# Substitutions in a minibinder against a Flavobacteriales monooxygenase

The target is a protein from Flavobacteriales annotated as an antibiotic biosynthesis monooxygenase, or possibly one domain of it.

Target sequence: MITMQYTFAVPEGQKDAFEESWARVTEIYLHYSNSGGSRLWFEKSTGLYVALALWPSREAYDSREEHIPADNPELEKWGKAMTDTGYTLVEKRELIDRINLWK

Starting binder, 70 residues: NKEEKEKEKEKEIKREFRSFKRAFSRLARKLERAIERGADPDEIQSLINQLFNAIAEFLLSVKEILRQPN

Co-folded model of the target and the binder:
Amino acid sequence: MITMQYTFAVPEGQKDAFEESWARVTEIYLHYSNSGGSRLWFEKSTGLYVALALWPSREAYDSREEHIPADNPELEKWGKAMTDTGYTLVEKRELIDRINLWK
Amino acid sequence: NKEEKEKEKEKEIKREFRSFKRAFSRLARKLERAIERGADPDEIQSLINQLFNAIAEFLLSVKEILRQPN
Repeated sequence: MITMQYTFAVPEGQKDAFEESWARVTEIYLHYSNSGGSRLWFEKSTGLYVALALWPSREAYDSREEHIPADNPELEKWGKAMTDTGYTLVEKRELIDRINLWK
Repeated sequence: NKEEKEKEKEKEIKREFRSFKRAFSRLARKLERAIERGADPDEIQSLINQLFNAIAEFLLSVKEILRQPN
């Protein structure tokens, strides 16, 4: 199992819009992919958002875009909303899952 | 050995590029169709920004792969 970490910088006045649009876009991707789930955090010390996306295998991760519909009105709506926040992806890291004790 | 590790990084980059191509191609087709329909400038700009974000994700993925120790 692997985890992909994404770190986002979001303009000060856009945090609520980013959180909502990120959630909606992520739900759509979760519906069409074999992801193990995702969660979003706000890192107080940096003021950045951190997302972790869980994948059962490298193959599942590598195929994450294969089944996304070309014409999905909700993805068009929320993709625009997310982009319009002006967010910047500032970091992407791969984590190899070792031990999971989360309930 | 070092040569095997470099070949593995190359394979990882190729796999990331394949995922990037799918996302980029989907967005590019949407942009082409939006232009053909005469979509408003706000829709066109949003699609352009989404294309830039796909490129940024790909480049950060490559950065992470190349950062791995040999």

The site includes the target's helical stretches at Arg58–Glu66 and Leu75–Asp84 and its strand at Leu89–Glu94. The binder's first helix lies mainly along the first stretch, while its second helix runs from around the target's Lys80 onto the strand.

All structures and binding changes here are computational predictions, not experimental observations. Each variant is made from, and compared with, the best design so far, called the baseline. Substitutions come in pairs, so attributing an outcome to either one is an inference.

## 1. Ser46→Trp + Gln50→Leu

On the binder's second helix, Ser46 rests against the target's Lys80, and Gln50 against its Thr83. With both replaced, predicted affinity decreases.

Trp46 spreads over the target's Glu76, Gly79 and Lys80, hydrogen-bonding to the Gly79 backbone, but Leu50 finds no steady partner and the binder shifts. The bulky ring may displace the helix.

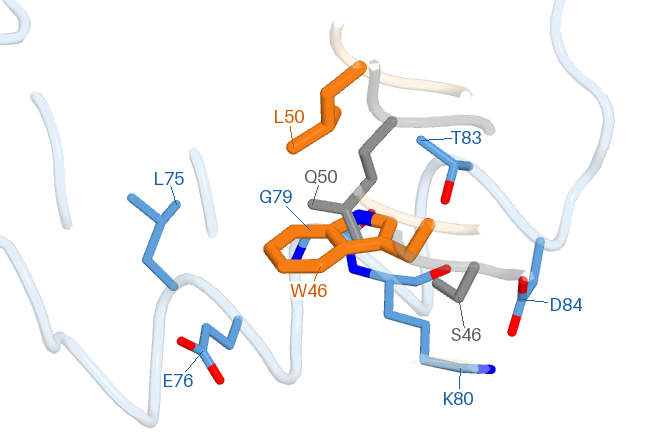
Ser46→Trp + Gln50→Leu near the target's Glu76, Gly79, Lys80 and Thr83, with old side chains gray, new ones orange and target residues blue. Here and below, any dashes link polar atoms that lie close in one sampled model; a bond that most other predictions lack is treated as absent in the text.

## 2. Arg26→Lys + Asn53→Val

Arg26, on the binder's first helix, forms a salt bridge with the target's Glu65, hydrogen-bonds to Tyr29 and touches Ile68 and Ala70. The binder's Asn53 hydrogen-bonds to the target's Tyr87. Between baseline and variant, neither is clearly the better predicted binder.

Lys26 keeps the salt bridge and bonds to the target backbone at Glu65 and Ile68, while Val53 lies against Tyr87. Preserving the positive charge probably helps.

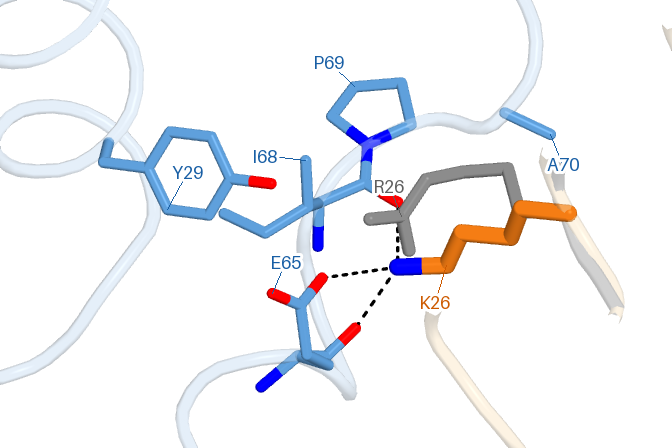
Arg26→Lys beside the target's Tyr29, Glu65, Ile68 and Ala70.

## 3. Asn49→Asp + Leu60→Arg

The binder's Asn49 touches the target's Thr83, and its Leu60 sits on the target strand at Leu89, Val90 and Glu91. Judged against the baseline, the pair confers greatly diminished predicted binding.

No reliable complex emerges, so the new contacts are unknown. Plausibly, a long charged arginine is a poor substitute for leucine on this partly hydrophobic patch.

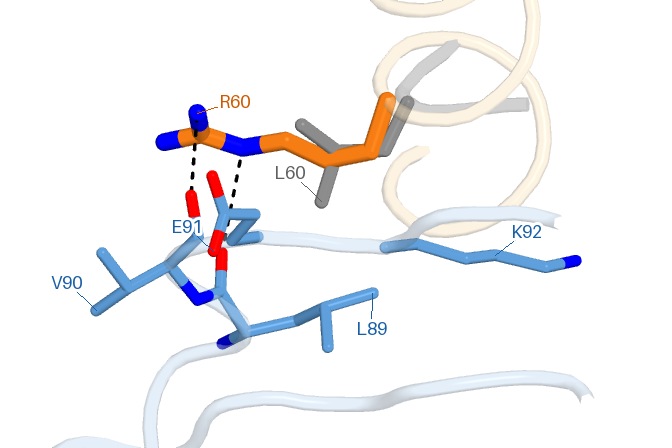
Leu60→Arg at the target's Leu89, Val90 and Glu91.

## 4. Arg15→Gly + Glu64→Asp

The binder's Arg15 forms a salt bridge with the target's Asp62 but lies near its positively charged Arg58. The binder's Glu64 touches the target's Arg93 and bonds to the Glu94 backbone, close to the negatively charged Glu91. Per the model, these substitutions greatly enhance recognition of the target.

Gly15 only grazes Asp62, and the shorter Asp64 keeps the useful contacts without approaching Glu91. The binder's Arg18 now pairs with the target's Glu59, and its Glu16 switches from the target's Arg64 to Lys92. Relief of both repulsions, and perhaps room for Arg18, could explain the gain. This variant becomes the baseline.

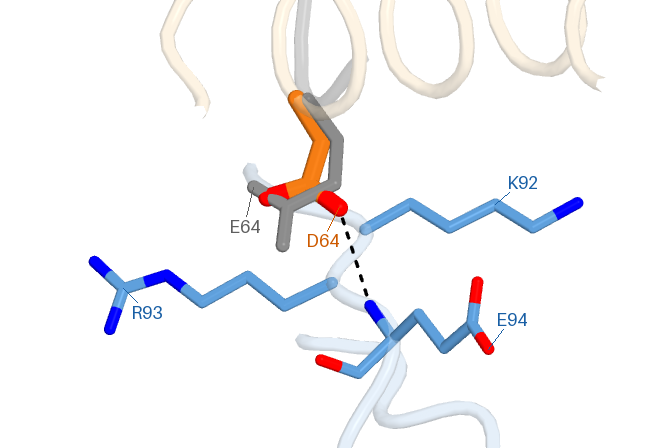
Glu64→Asp beside the target's Lys92, Arg93 and Glu94.

## 5. Ala23→Thr + Leu60→Ile

The binder's Ala23 lies against the target's Glu65, and its Leu60 covers the target's Leu89, Val90 and Glu91. These modest changes are worth a look because they impair predicted binding.

Thr23 hardly reaches Glu65, and Ile60 trades Val90 for Lys92. The binder's Asp64 also ends up near the target's Glu91. Both new residues branch at the β-carbon, which suits helices less well and may disturb the fit.

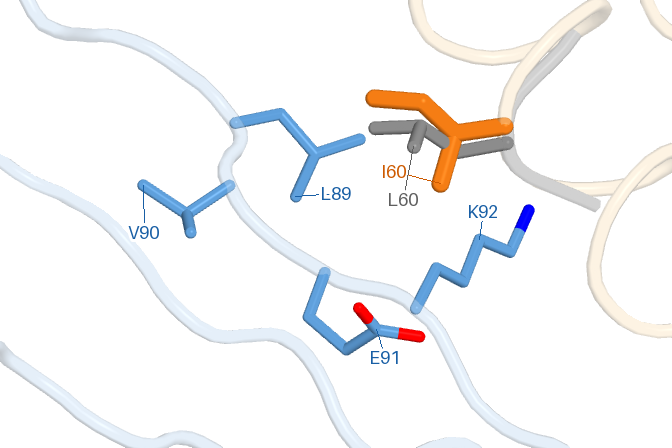
Leu60→Ile over the target's Leu89, Val90, Glu91 and Lys92.

## 6. Asn49→Ser + Glu57→Leu

The binder's Asn49 now only brushes the target's Thr83. Its Glu57 forms salt bridges with the target's Arg64 and Lys92, hydrogen-bonds to Tyr6 and touches Leu89. Bearing both substitutions, the binder is expected to bind less strongly.

Ser49 remains peripheral. Leu57 nestles against the target's Tyr6, Leu89 and Lys92 without the polar bonds, and the binder's Arg18 loses its bridge to the target's Glu59. The contacts do not settle which change matters.

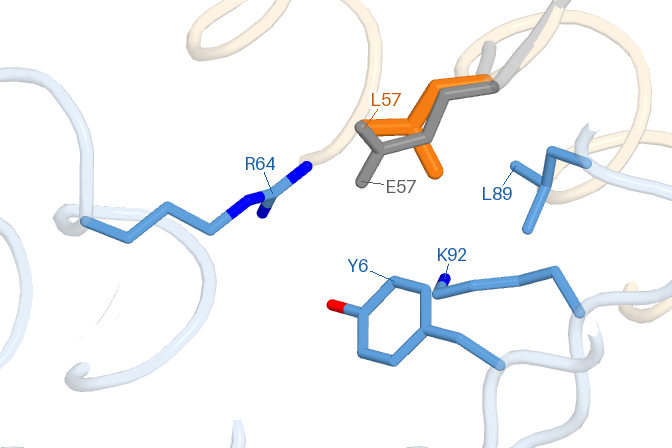
Glu57→Leu among the target's Tyr6, Arg64, Leu89 and Lys92.

## 7. Glu12→Leu + Glu16→Gln

The binder's Glu12 pairs with the target's Arg58 but sits near its Glu94. The binder's Glu16 hydrogen-bonds to the target's Tyr61 and pairs with Lys92. With both charges removed, predicted affinity stays about where it was.

Leu12 still leans on Arg58, and Gln16 hydrogen-bonds to the target's Tyr61, Asp62 and Arg64. Those bonds and one repulsion removed may offset the lost salt bridges.

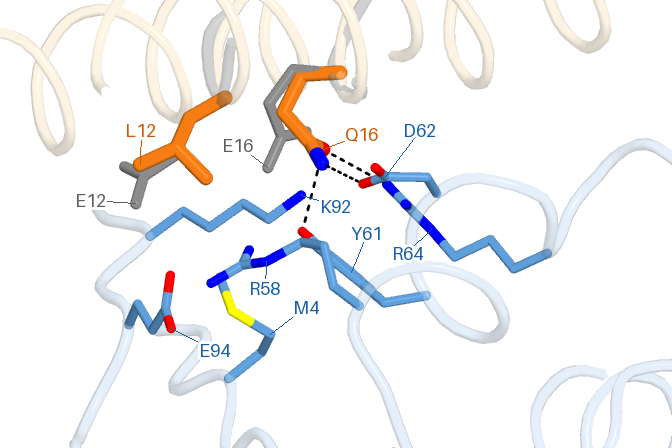
Glu12→Leu + Glu16→Gln near the target's Arg58, Tyr61, Asp62, Arg64 and Lys92.

## 8. Gly15→Tyr + Arg18→Lys

The binder's Gly15 makes little contact with the target's Asp62, while its Arg18 bridges the target's Glu59 and Glu66 and touches Ser63. Of the two designs, the baseline is by far the better predicted binder.

Tyr15 presses on Asp62, and Lys18 scarcely reaches Glu66. The ring may crowd the helices apart, and lysine lacks the broad, flat end with which arginine covered this surface.

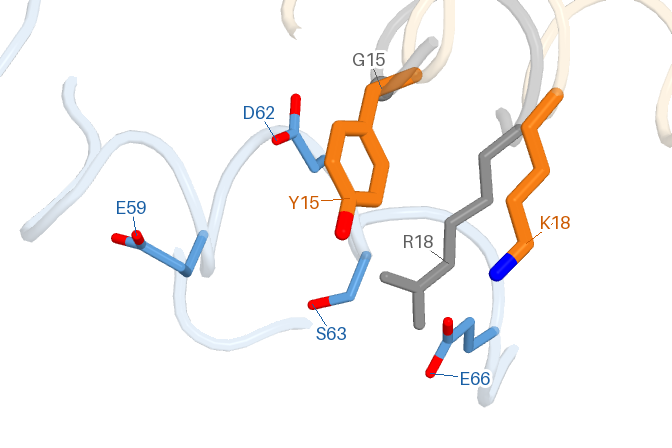
Gly15→Tyr + Arg18→Lys facing the target's Glu59, Asp62, Ser63 and Glu66.

## 9. Arg22→Ile + Ala56→Asn

The binder's Arg22 lies across the target's Glu65 and Glu66, without a salt bridge in this baseline. Its Ala56 has no steady partner. Judged against the baseline, the pair confers improved predicted binding.

Ile22 covers the same glutamates, and Asn56 hydrogen-bonds to the backbone of the target's Leu89. The binder's Glu16 also regains the target's Arg64. The new anchor on the strand is a plausible cause, though Ile22 may contribute. This variant becomes the baseline.

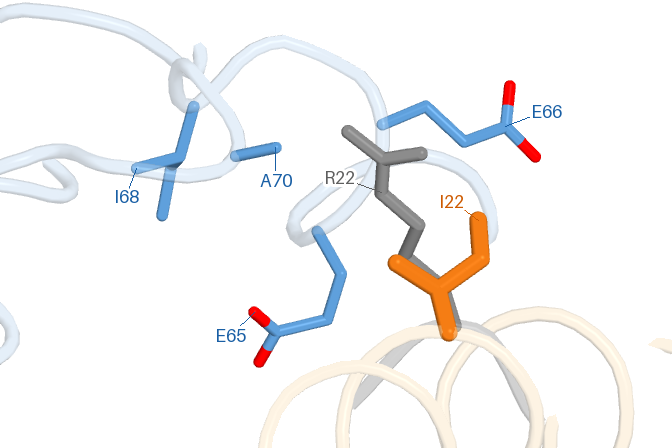
Arg22→Ile against the target's Glu65 and Glu66.

## 10. Arg26→Trp + Asp64→Asn

The binder's Arg26 holds the target's Glu65 by both side chain and backbone and touches Leu75. Its Asp64 contacts the target's Arg93 and the Glu94 backbone. Per the model, this pair severely impairs recognition.

Trp26 reaches only the target's Ala70, and Asn64 keeps Arg93 but loses the backbone bond. Weakening an anchor on each helix probably accounts for the drop.

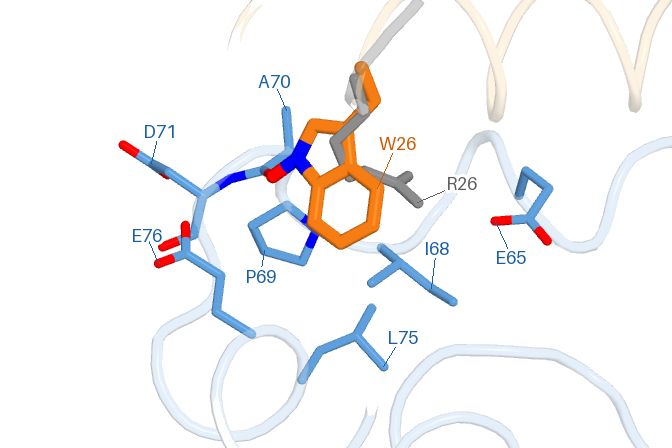
Arg26→Trp near the target's Glu65, Ala70 and Leu75.

## 11. Arg18→Phe + Ser19→Asp

The binder's Arg18 spans the target's Glu59, Asp62, Ser63 and Glu66, while its Ser19 hydrogen-bonds to the target's Arg64 and Asp62 backbone. What stands out when both change is a large loss of predicted binding.

Phe18 touches only Glu66. Asp19 gains a salt bridge with Arg64 but sits close to Asp62. Removing a positive charge and adding a negative one likely suits this acidic stretch badly.

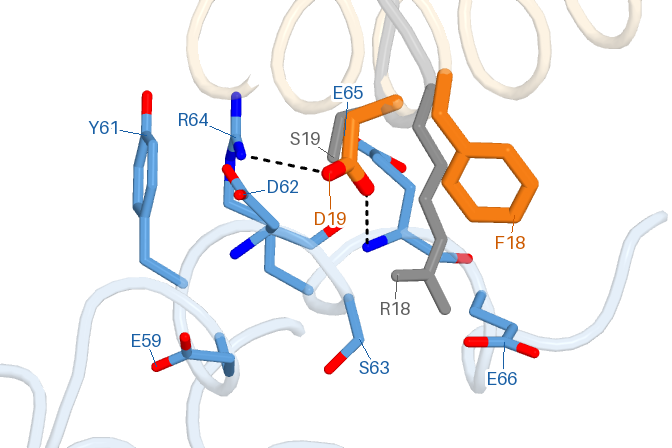
Arg18→Phe + Ser19→Asp along the target's Glu59, Asp62, Arg64 and Glu66.

## 12. Ser19→Gln + Ser46→Tyr

Both binder serines make hydrogen bonds: Ser19 to the target's Asp62 backbone and Arg64, and Ser46 to the target's Asp84. Carrying the larger residues, the binder is predicted to bind less strongly.

Gln19 makes extensive contacts from the target's Asp62 to Glu66, but the binder's Arg18 loses Glu59, Asp62 and Ser63. Tyr46 gives up Asp84 to rest on Lys80. The added bulk seems to displace more than it contributes.

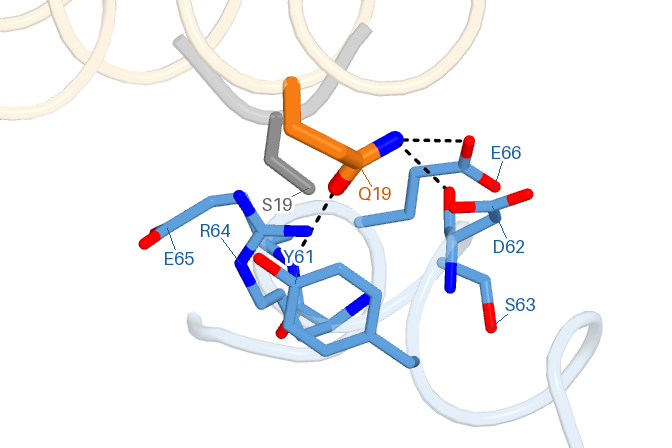
Ser19→Gln against the target's Asp62, Ser63, Arg64, Glu65 and Glu66.

## 13. Arg26→Thr + Glu57→Met

The binder's Arg26 pairs with the target's Glu65, and its Glu57 with the target's Arg64 and Lys92. With both replaced, predicted affinity falls sharply.

The binder cannot be placed with confidence, so any explanation is tentative. Threonine, like tryptophan, lacks the positive charge that lysine preserved at position 26, although Met57 may share the responsibility.

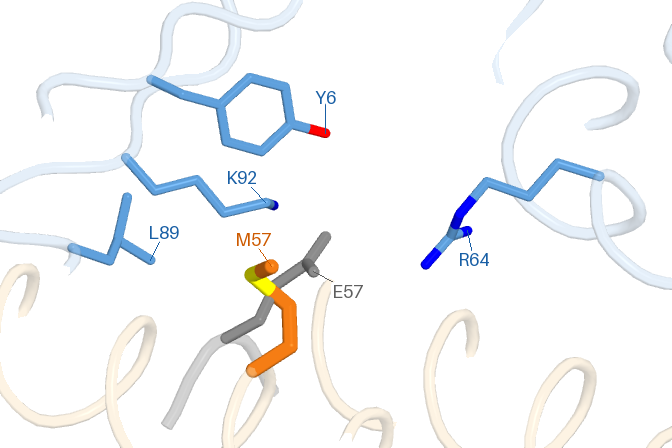
Glu57→Met near the target's Tyr6, Arg64, Leu89 and Lys92.

## 14. Glu16→Ala + Arg18→Tyr

The binder's Glu16 engages the target's Tyr61, Arg64 and Lys92, and its Arg18 bridges the target's Glu59 and Glu66. Neither baseline nor variant comes out as the clearly better predicted binder.

Ala16 makes only glancing contacts. Tyr18 lies on the target's Ser63 and Glu66 and hydrogen-bonds to the latter, which phenylalanine could not do. Position 18 apparently can manage without a charge, though the contacts do not fully explain why losing these salt bridges costs so little.

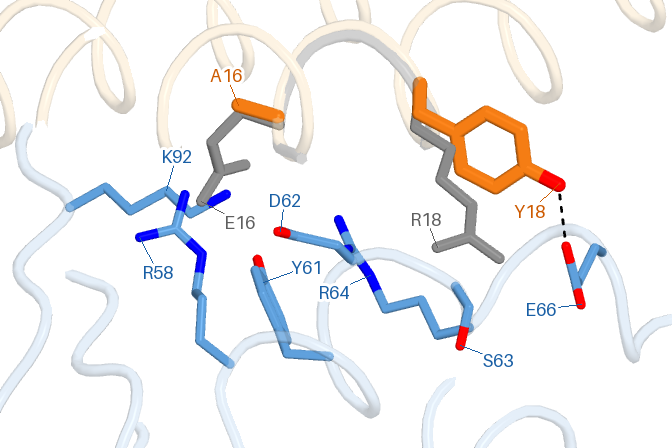
Glu16→Ala + Arg18→Tyr near the target's Tyr61, Ser63, Arg64, Glu66 and Lys92.

## 15. Gly15→Ala + Gln50→Phe

The binder's Gly15 skims the target's Asp62, and its Gln50 rests on the target's Lys80 and Thr83. Relative to the baseline, the pair confers diminished predicted binding.

Ala15 contacts Asp62, while the binder's Arg18 loses both that residue and Glu59. Phe50 touches only the target's Gly79. Even a methyl group may crowd position 15, and phenylalanine, like leucine, fails to reproduce the contacts of Gln50.

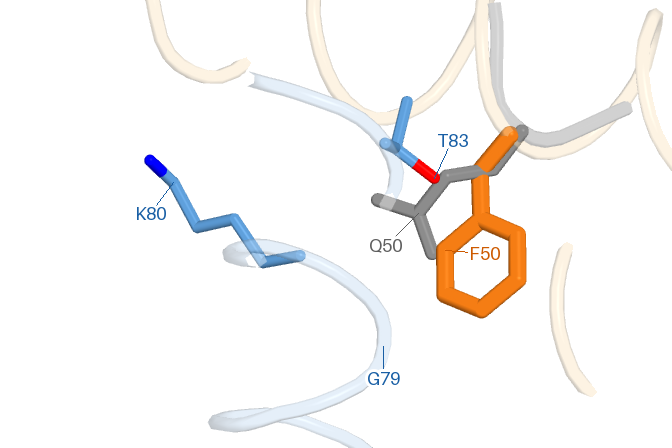
Gln50→Phe beside the target's Gly79, Lys80 and Thr83.

## 16. Ser46→Thr + Glu57→Leu

The binder's Ser46 hydrogen-bonds to the target's Asp84, and its Glu57 pairs with the target's Arg64 and Lys92. Per the model, these substitutions leave recognition essentially intact.

Thr46 keeps the Asp84 bond and adds contact with the target's Lys80 and Thr83. Leu57 again lies on the target's Tyr6, Leu89 and Lys92. Either Thr46 compensates for it, or the loss in variant 6 owed more to Asn49→Ser or that earlier baseline.

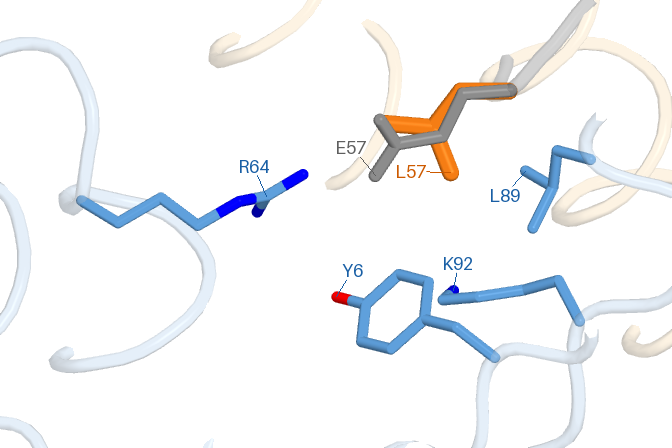
Glu57→Leu against the target's Tyr6, Leu89 and Lys92, with Arg64 also shown.

## What the predictions favor

The best design is variant 9, carrying Arg15→Gly + Arg22→Ile + Ala56→Asn + Glu64→Asp. It is predicted to bind far better than the starting design, with a confidently modelled interface.

Final sequence: NKEEKEKEKEKEIKGEFRSFKIAFSRLARKLERAIERGADPDEIQSLINQLFNAINEFLLSVKDILRQPN

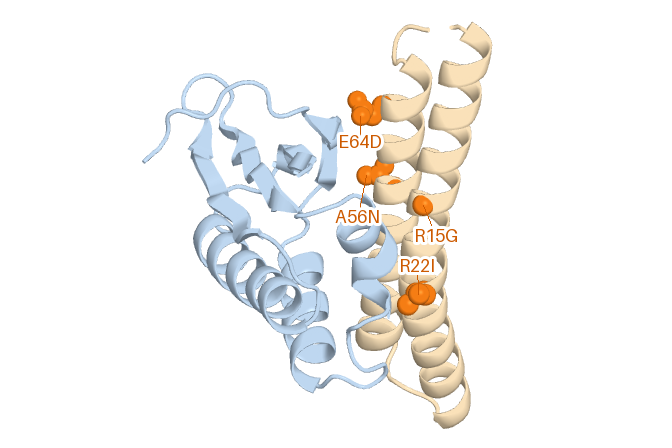
The final complex, with the target pale blue, the binder pale orange and side chains that differ from the start as orange spheres.

On the binder's first helix, the predictions favor glycine at 15 and serine at 19, close against the target's Asp62. Position 18 suits arginine, or tyrosine in one pairing, reaching the target's Glu66. Ile22 and Ala23 cover the target's Glu65, which appears to want arginine or lysine opposite it at 26. The charges at binder positions 12 and 16 look dispensable.

On the second helix, they favor a small hydroxyl residue at 46 for the target's Asp84 and glutamine at 50 over its Lys80 and Thr83. Along the target's strand, the binder's Asn56 and Asp64 bond to the backbone, with Leu60 seated between them. Glutamate at 57 pairs with the target's Arg64 and Lys92, though leucine is tolerated in one setting.

With the caution that no substitution was tested alone, the predictions argue against added bulk at binder positions 15, 19 and 46, hydrophobic replacements at 50, losing the charge at 26, replacing Leu60, and placing like charges near the target's Arg58, Asp62 or Glu91.